Asp52 loop of the MGS-like domain: nanobody variants and what they teach

The most distinctive feature of this site is an exposed aspartate in a loop, a negative charge within reach of several binder residues. It belongs to the MGS-like domain of the carbamoyl phosphate synthase large chain from Clostridium perfringens, an enzyme whose product feeds pyrimidine and arginine synthesis. The binder is a nanobody that meets the target largely through its three variable loops, CDR1 to CDR3. Both chains are numbered sequentially as shown, not by an antibody scheme.

Target sequence: MYTGDKGKTILATIKKHDKKEFMELSKDLDKLGYNFIATTGTANELREAGIDAKEVRRIGEESPNIMDLIKNKEIDLVVNTPTKANDSKRDGFHIRRAAIERNIGVMTSLDTLKALVELQKEGAHNRELEVFNLI
Starting design: QVQLVETGGGLVQAGGSLRLSCAASGNNFVNYRMGWFRQAPGKQRELVAAIGRFGSTKYADSVKGRFTISRDNTKGSVYLQMNSLKPEDTAVYYCAASTVGLEEEAFKYWGRGTQVTVSS

Co-folded model of the target and the binder:
């Protein structure tokens, strides 16, 4: 009997410089059952890396867009690496504020995301050891 | 848990088409990643096509351009449209489901398979 485990959904808005590292972390997150929603550029790179991704429109574009997904509780974690570009800086601020107001986790650093990945890999490993050690 | 039942297999002439269907019973079909695998006699089982929760697809090079995977979340079904069939496509075809990833090791739930035979 399995009631289904809806994996956690990540909204990813990743600056160009960080995309290579993000793709490597995303492979681990995919194996952990995470789902990805991203804007066009990031979504295409996820798909090229073999990771299923839902494309979403930017803030200010026609619905449904990023803000609609946040408001509708479709996002469990926001990963937003800031940029210096004025439009992207403004969008990042609004995304992060909306997520915080709704108690959605926000990560602005890939170092923090890497730490999450390592912790969850350790948790999965410990559960396997517990099953193996049962009497 | 999900139970998977394949249908639509059979005998078809080379150059022909066939559509496989996989019915998933149980809850949460929308949360599964789905795949079609095949195994010919004396060969290792191989991934043919996979489809993610959001519709992203992946194909083996040998079937790219000829086969199309699709899913219907309302019906809880996965399909494999196979066009321009070749004798080398002869195999038992399996539907499979994964809660994590699209690698073969991630697929924990398997159907019994359906035979596809392509005659020359």
């Amino acid at each position: 009997m399995y009631t289904g485990d809806k994996g956690k959904t990540i909204l990813a808005t990743i600056k160009k410089h960080d995309k290579k590292e993000f793709m490597e972390l995303s492979k681990d997150l995919d194996k952990l059952g995470y789902n990805f929603i991203a804007t066009t550029g990031t979504a295409n790179e996820l798909r090229e890396a073999g990771i299923d991704a839902k494309e979403v429109r930017r803030i200010g574009e026609e619905s449904p867009n990023i803000m609609d997904l946040i408001k509708n509780k479709e996002i469990d974690l926001v990963v937003n690496t800031p940029t210096k570009a004025n439009d992207s800086k403004r969008d990042g601020f609004h995304i992060r504020r909306a997520a915080i107001e709704r108690n959605i986790g926000v990560m602005t650093s890939l170092d923090t995301l890497k730490a999450l990945v390592e912790l969850q890999k350790e948790g999965a490993h410990n559960r396997e050891l517990e099953v193996f050690n049962l009497i | 848990q999900v139970q998977l039942v394949e249908t639509g297999g059979g005998l078809v002439q080379a150059g022909g088409s066939l559509r496989l269907s996989c019915a998933a019973s149980g809850n949460n079909f929308v949360n599964y990643r789905m795949g079609w695998f095949r195994q010919a006699p004396g060969k290792q089982r191989e991934l043919v096509a996979a489809i993610g929760r959001f519709g992203s697809t992946k194909y083996a090079d040998s079937v790219k351009g000829r086969f199309t995977i699709s899913r219907d979340n309302t019906k809880g079904s996965v399909y494999l449209q196979m066009n321009s069939l070749k004798p080398e496509d002869t195999a038992v075809y399996y539907c499979a489901a994964s809660t994590v990833g699209l690698e073969e090791e991630a697929f924990k739930y398997w159907g019994r398979g359906t035979q596809v035979t392509v005659s020359s």

The aspartate is target Asp52. Beside it, target Asn35, Ala53 and Lys54 lie on strands, while target Asp30 and Lys31 sit on a helix, so the site offers acidic, basic and less polar patches close together. In the starting model, binder Arg33 (CDR1) paired with Asp30, binder Arg53, Phe54 and Ser56 (CDR2) gathered around Asp52, and binder Glu103 (CDR3) paired with Lys31.

Structures and rankings alike were computed: interfaces were modelled and then scored for predicted binding, and nothing was measured. Whether any of these designs really binds is unknown. Each variant was compared with the running best, which at first was the starting design.

1. Ser56→Glu. Binder Ser56, in CDR2, hydrogen-bonded to target Asp52 through both its backbone and its side chain, and its side chain also reached the backbone of Ala53. The variant ranked lower than the running best, which stayed unchanged. The model gave no reliable placement, so the contacts of Glu56 cannot be described. A likely reason is charge: glutamate brings a second negative group up to Asp52, where serine was neutral.

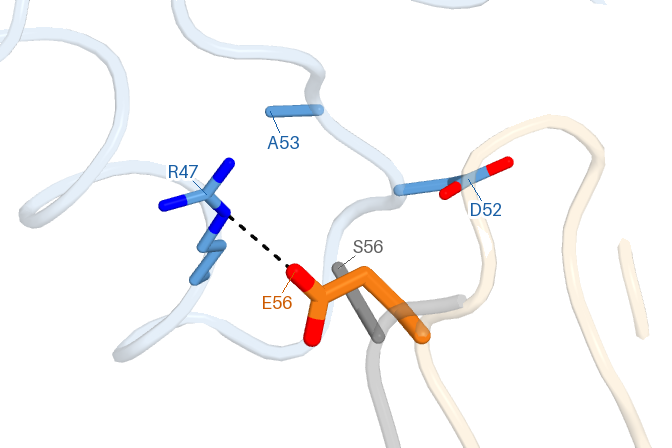
Close-up of Ser56→Glu with target Arg47, Asp52 and Ala53; the old side chain is gray, the new one orange and the target's residues blue. Each close-up shows one of several predicted models, with close polar atoms joined by dashes; some don't hold up in repeat predictions, and the text doesn't count them.

2. Arg53→Tyr. Binder Arg53, also in CDR2, used its side chain to hydrogen-bond to and pack against target Asn35, while its backbone hydrogen-bonded to Asp52. This change was predicted to be damaging, and the starting design was kept. Again the interface was not modelled with confidence, so no new contacts can be listed. The swap replaced a long, flexible, positively charged chain with a rigid aromatic ring, which probably suited this acidic surface less well.

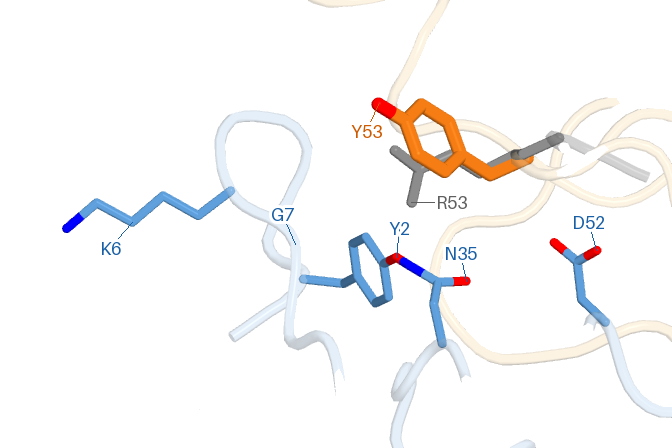
Close-up of Arg53→Tyr with target Tyr2, Lys6, Gly7, Asn35 and Asp52.

3. Phe54→Leu. Binder Phe54, at the middle of CDR2, packed across target Asn35, Asp52, Ala53 and Lys54, and its backbone hydrogen-bonded to Asp52. The leucine variant scored below the running best and was not carried forward. Its pose was too uncertain to read contacts from. Leucine is still hydrophobic, but it is smaller and has no ring, so it probably covered less of this surface.

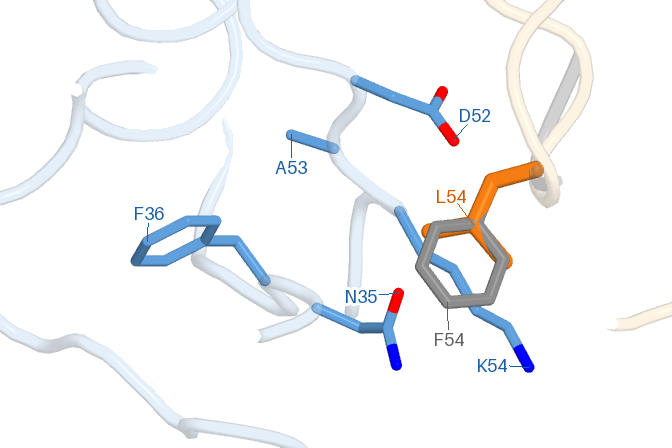
Close-up of Phe54→Leu, with the variant laid onto the earlier design's pose, beside target Asn35, Phe36, Asp52, Ala53 and Lys54.

4. Arg33→Lys. Binder Arg33, in CDR1, formed a salt bridge with target Asp30 and side-chain hydrogen bonds to Asn35 and to the backbone of Tyr34. The variant ranked about level with the running best, so the change was not adopted. Lys33 came only lightly near Asp30, Gly33, Tyr34 and Asn35, and binder Arg53 lost its hydrogen bond to Asn35. The thinner contacts do not explain the level result, though the positive charge facing Asp30 was at least preserved.

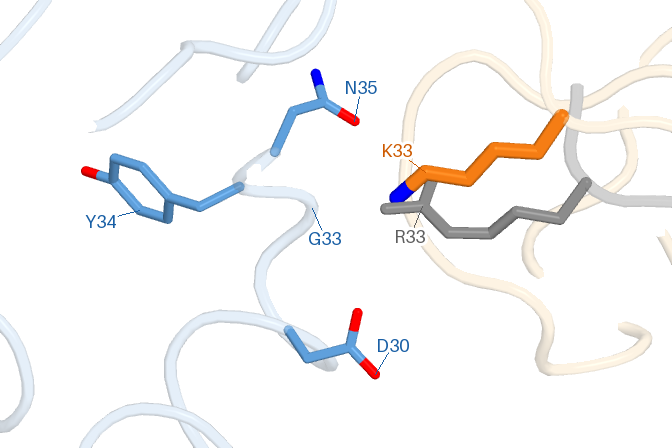
Close-up of Arg33→Lys with target Asp30, Gly33, Tyr34 and Asn35.

5. Asn28→Tyr. Binder Asn28, near the start of CDR1, packed against target Gly4 in a loop and made no other listed contact. The tyrosine was predicted to be tolerated, with no real difference in rank, and the starting design remained the reference. Tyr28 settled into no lasting contact with the target. The likeliest reading is that this edge position contributed little to begin with, so a larger aromatic group had little to gain or lose.

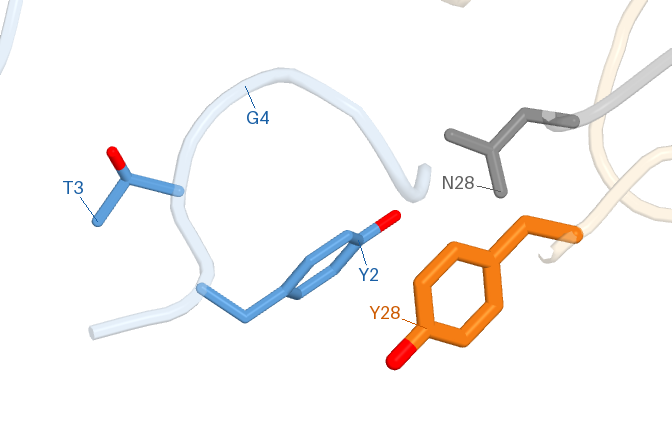
Close-up of Asn28→Tyr with target Tyr2, Thr3 and Gly4.

6. Glu103→Ser. Binder Glu103, in CDR3, formed a salt bridge with target Lys31 on the helix. Without it, the variant scored neither clearly above nor clearly below the running best, and the glutamate was retained. Ser103 had no stable contact with the target, and the salt bridge between binder Arg33 and target Asp30 was missing as well. Two lost charge pairs might have been expected to cost more; the contacts do not account for the result.

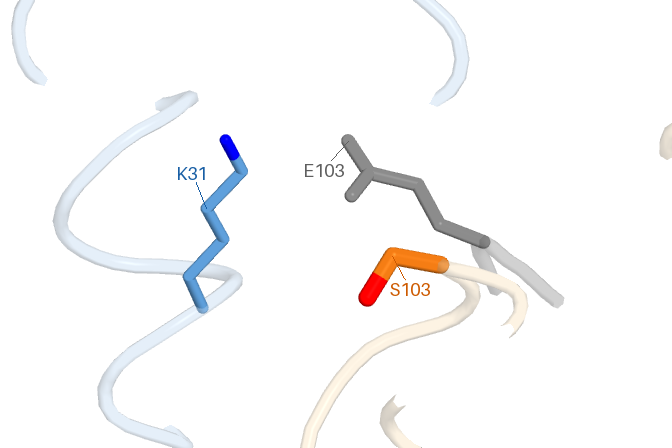
Close-up of Glu103→Ser with target Lys31.

7. Ser56→Thr. This change returned to binder Ser56 and its hydrogen bonds to target Asp52 and the backbone of Ala53. The variant ranked higher, and Thr56 was carried forward as part of the new running best. Thr56 kept all of those hydrogen bonds and also packed against target Arg47. Threonine keeps serine's hydroxyl and adds a methyl group, which probably gave slightly more packing. The picture is not tidy, however: binder Asn31 lost its packing on Lys6, and Arg33 lost its links to Asp30 and the Tyr34 backbone.

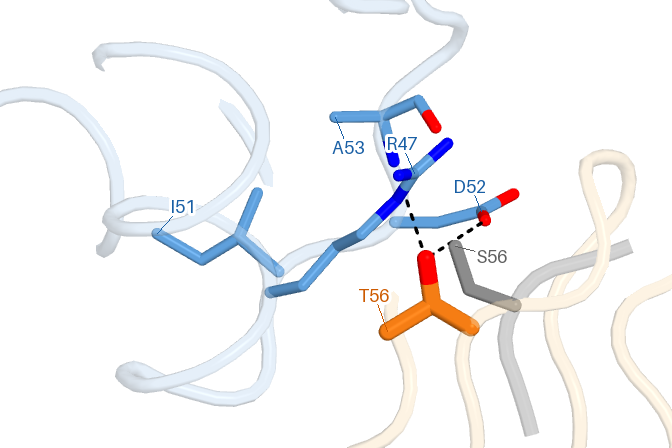
Close-up of Ser56→Thr with target Arg47, Ile51, Asp52 and Ala53.

8. Arg53→Lys. In the running best, binder Arg53 hydrogen-bonded to target Asn35 through its side chain and to Asp52 through its backbone. The lysine was predicted to be advantageous, and the design carrying both Thr56 and Lys53 became the running best. Lys53 kept both hydrogen bonds and also packed on Asn35. Lysine retains the positive charge and flexibility that tyrosine lacked at this position, but why it should outrank arginine is only partly explained by that modest extra packing.

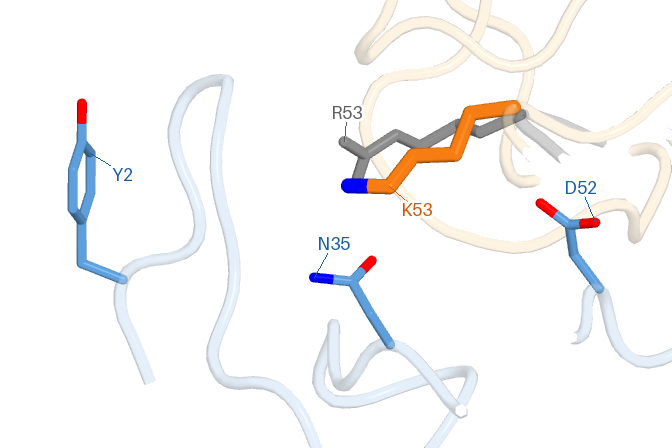
Close-up of Arg53→Lys with target Tyr2, Asn35 and Asp52.

9. Phe54→Asn. Binder Phe54 still packed on target Asn35, Asp52, Ala53 and Lys54, with its backbone hydrogen-bonded to Asp52. The asparagine variant ranked far lower, and Phe54 stayed. Asn54 kept the backbone hydrogen bond and even added a side-chain one to Asp52, but it no longer packed on Asn35. The probable cause is the loss of a large aromatic surface, which one extra polar contact did not repay.

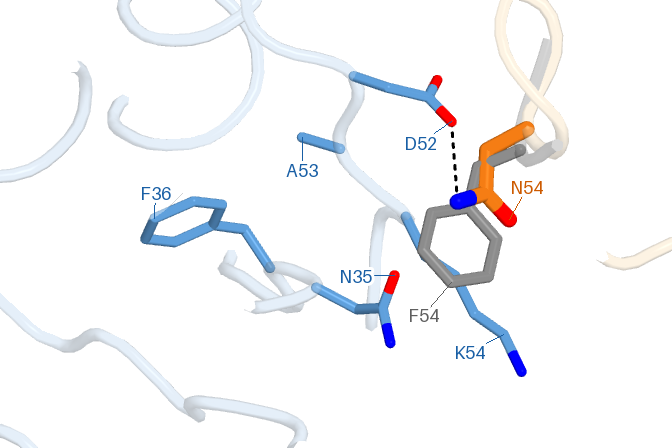
Close-up of Phe54→Asn with target Asn35, Phe36, Asp52, Ala53 and Lys54.

10. Asn31→Trp. Binder Asn31, in CDR1, made only slight contact with target Asp5. The tryptophan variant came out roughly equal to the running best and was not carried forward. Trp31 packed on Asp5 and Lys6, and binder Gly101 gained a backbone-to-backbone hydrogen bond with Asp30, while binder Lys53 lost its packing on Asn35. One plausible reading is that a large aromatic ring gains little from two charged, polar neighbors.

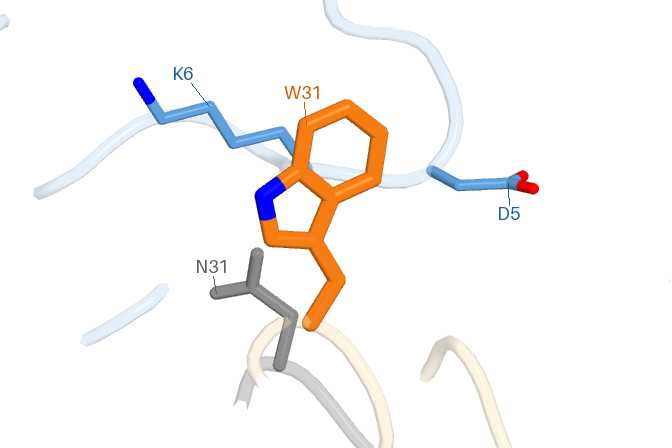
Close-up of Asn31→Trp with target Asp5 and Lys6.

11. Gly52→Arg. Binder Gly52, in CDR2, had no side chain to offer and only lightly touched target Asp52. The variant scored above the running best, and Arg52 joined Lys53 and Thr56 in the design carried forward. Arg52 formed a salt bridge with target Asp30 and packed on Asp52; a positive charge placed near two acidic residues is the likely benefit. The whole pose shifted, though. Binder Arg33 regained its salt bridge with Asp30, while Thr56 lost its contacts with Arg47 and the Ala53 backbone, so the gain may not come from Arg52's own contacts alone.

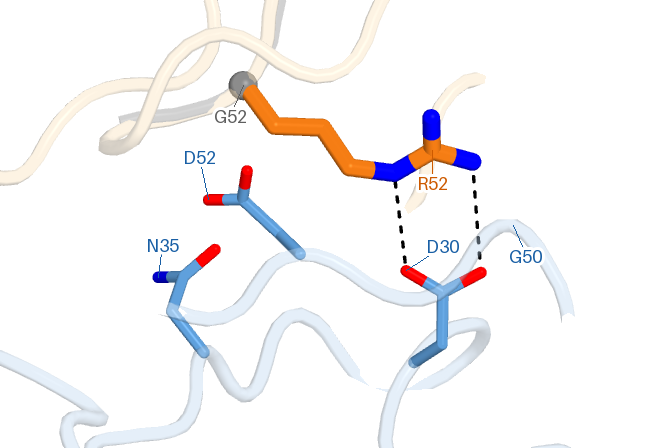
Close-up of Gly52→Arg, with the old binder laid onto the new pose, beside target Asp30, Asn35, Gly50 and Asp52.

12. Gly55→Lys. Binder Gly55, between Phe54 and Thr56, hydrogen-bonded to target Asp52 through its backbone. The lysine was predicted to be tolerated but no better, and the running best kept its glycine. The same backbone hydrogen bond remained, and the new side chain added no listed contact. Its charge was probably not placed where it could help, even with Asp52 nearby.

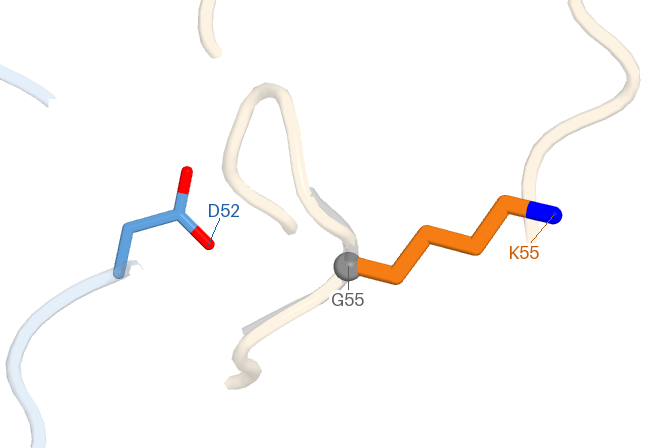
Close-up of Gly55→Lys with target Asp52.

13. Val100→Gly. Binder Val100, in CDR3, packed on target Leu32, a hydrophobic residue on the helix. The glycine variant ranked higher than the running best, and Gly100 was carried forward. The new residue came only lightly near Lys8, Leu32 and Gly33, so the contacts do not explain the gain. Removing a bulky side chain may have eased the fit of CDR3, but that is a guess.

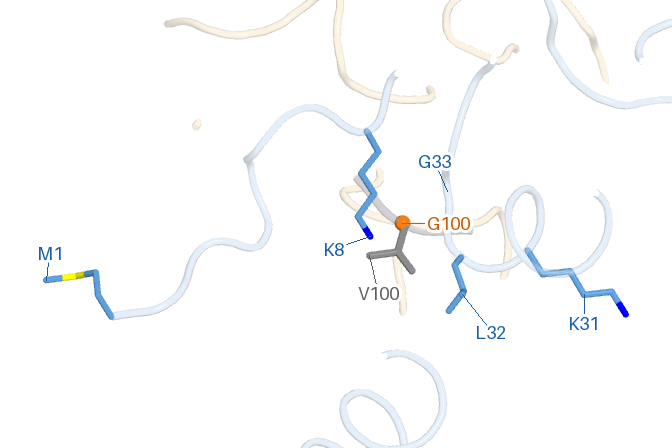
Close-up of Val100→Gly with target Met1, Lys8, Lys31, Leu32 and Gly33.

14. Arg52→Lys. Binder Arg52 held a salt bridge with target Asp30 and packed on Asp52. With lysine there, the variant scored about the same as the running best, and arginine stayed. Lys52 kept both contacts, and the backbone of binder Thr99 gained a hydrogen bond to Lys8. The preserved positive charge probably explains why so little changed.

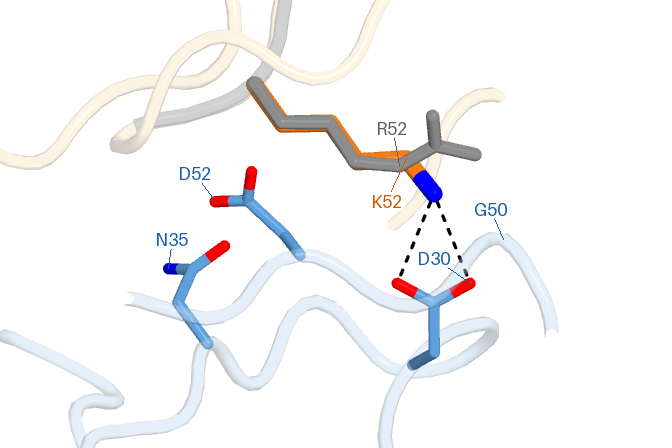
Close-up of Arg52→Lys with target Asp30, Asn35, Gly50 and Asp52.

15. Arg52→Thr. The same residue, with the same salt bridge to target Asp30 and packing on Asp52, was next replaced by a short, neutral side chain. The change was predicted to be severely damaging and was dropped. Thr52 packed on and hydrogen-bonded to Asp52 but no longer paired with Asp30. Binder Lys53 lost its backbone hydrogen bond to Asp52, and Phe54 lost packing on Thr9 and Ala53; a new backbone hydrogen bond between binder Gly101 and target Lys31 did not compensate. The missing positive charge is the likeliest root.

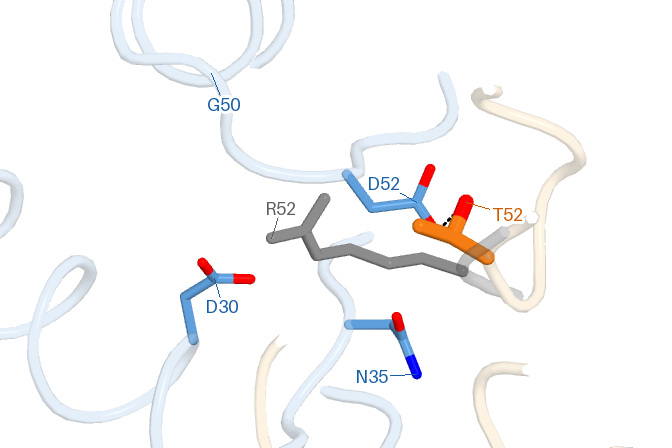
Close-up of Arg52→Thr with target Asp30, Asn35, Gly50 and Asp52.

16. Gly101→Thr. Binder Gly101, in CDR3, lay lightly against target Asp30, Lys31, Leu32 and Gly33. The threonine variant ranked far below the running best, and Gly101 was kept. Thr101 packed on Lys31 and Leu32, yet binder Tyr32 lost its hydrogen bond to Asp5. The added bulk probably disturbed a close fit, making its own new contacts a poor bargain.

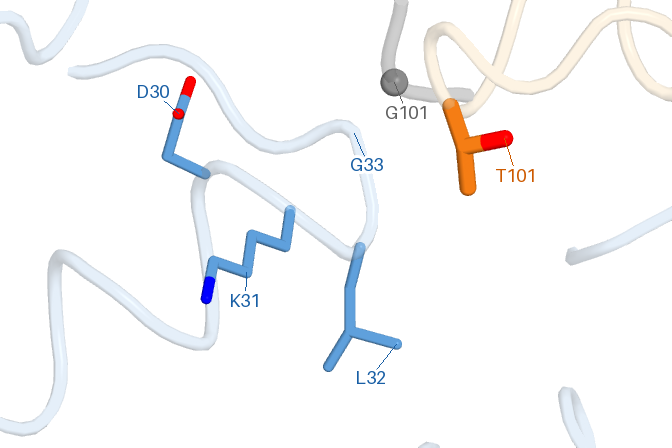
Close-up of Gly101→Thr with target Asp30, Lys31, Leu32 and Gly33.

17. Lys108→Ala. Binder Lys108, late in CDR3, made only faint contact with target Tyr2. Trimming it to alanine left the predicted rank essentially where it was, so the lysine stayed. Ala108 had no lasting contact with the target. The original side chain was probably contributing little at the interface.

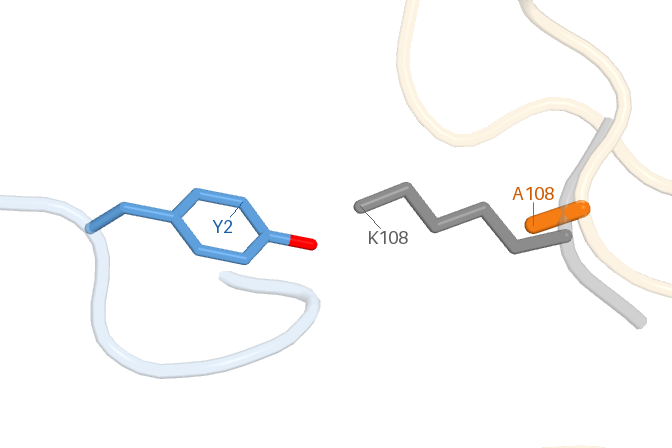
Close-up of Lys108→Ala with target Tyr2.

The overall best was therefore the design carrying Gly52→Arg + Arg53→Lys + Ser56→Thr + Val100→Gly, which ranked far above the starting design.

Final design: QVQLVETGGGLVQAGGSLRLSCAASGNNFVNYRMGWFRQAPGKQRELVAAIRKFGTTKYADSVKGRFTISRDNTKGSVYLQMNSLKPEDTAVYYCAASTGGLEEEAFKYWGRGTQVTVSS

Its interface was modelled with confidence. Binder Arg33 and Arg52 both paired with target Asp30, while Lys53, Phe54, Gly55 and Thr56 all hydrogen-bonded to Asp52 through their backbones. Phe54 packed over a wide patch that included Thr9, Asn35, Phe36 and Ile37, and binder Tyr32 and Tyr109 each hydrogen-bonded to and packed on Asp5.

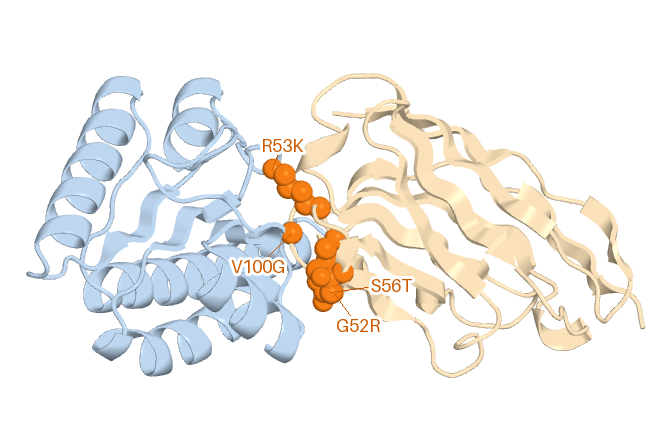
The whole final complex, with the target in pale blue, the binder in pale orange and the side chains that differ from the start as orange spheres.

What this target wants from a binder

The predictions favor a CDR2 that wraps around target Asp52. Position 54 carries much of the interface and favors a large aromatic residue: leucine ranked lower there and asparagine far lower. Position 56 favors a small hydroxyl side chain, with threonine above serine, while glutamate, which adds negative charge beside Asp52, is best avoided. Position 53 favors a flexible positive chain, with lysine above arginine and tyrosine below it.

Position 52 favors a positive charge that can reach target Asp30. Arginine and lysine ranked about equally, and neutral threonine fell far behind, although arginine's original gain over glycine came with a shift of the whole pose. At position 33, arginine and lysine were also level, which is compatible with a need for positive charge, but no neutral residue was tried there.

In CDR3, the predictions favor glycine at positions 100 and 101. Threonine at 101 was strongly disfavored; the preference for glycine over valine at 100 is not explained by its contacts. The single replacements tried at positions 28, 31, 55, 103 and 108 made little difference, so these look like poor places to seek large gains, though other residues there remain untested. The broader lesson is to match the acidic patches with well-placed positive charge, keep the aromatic anchor, and not assume that an added contact means a better predicted binder.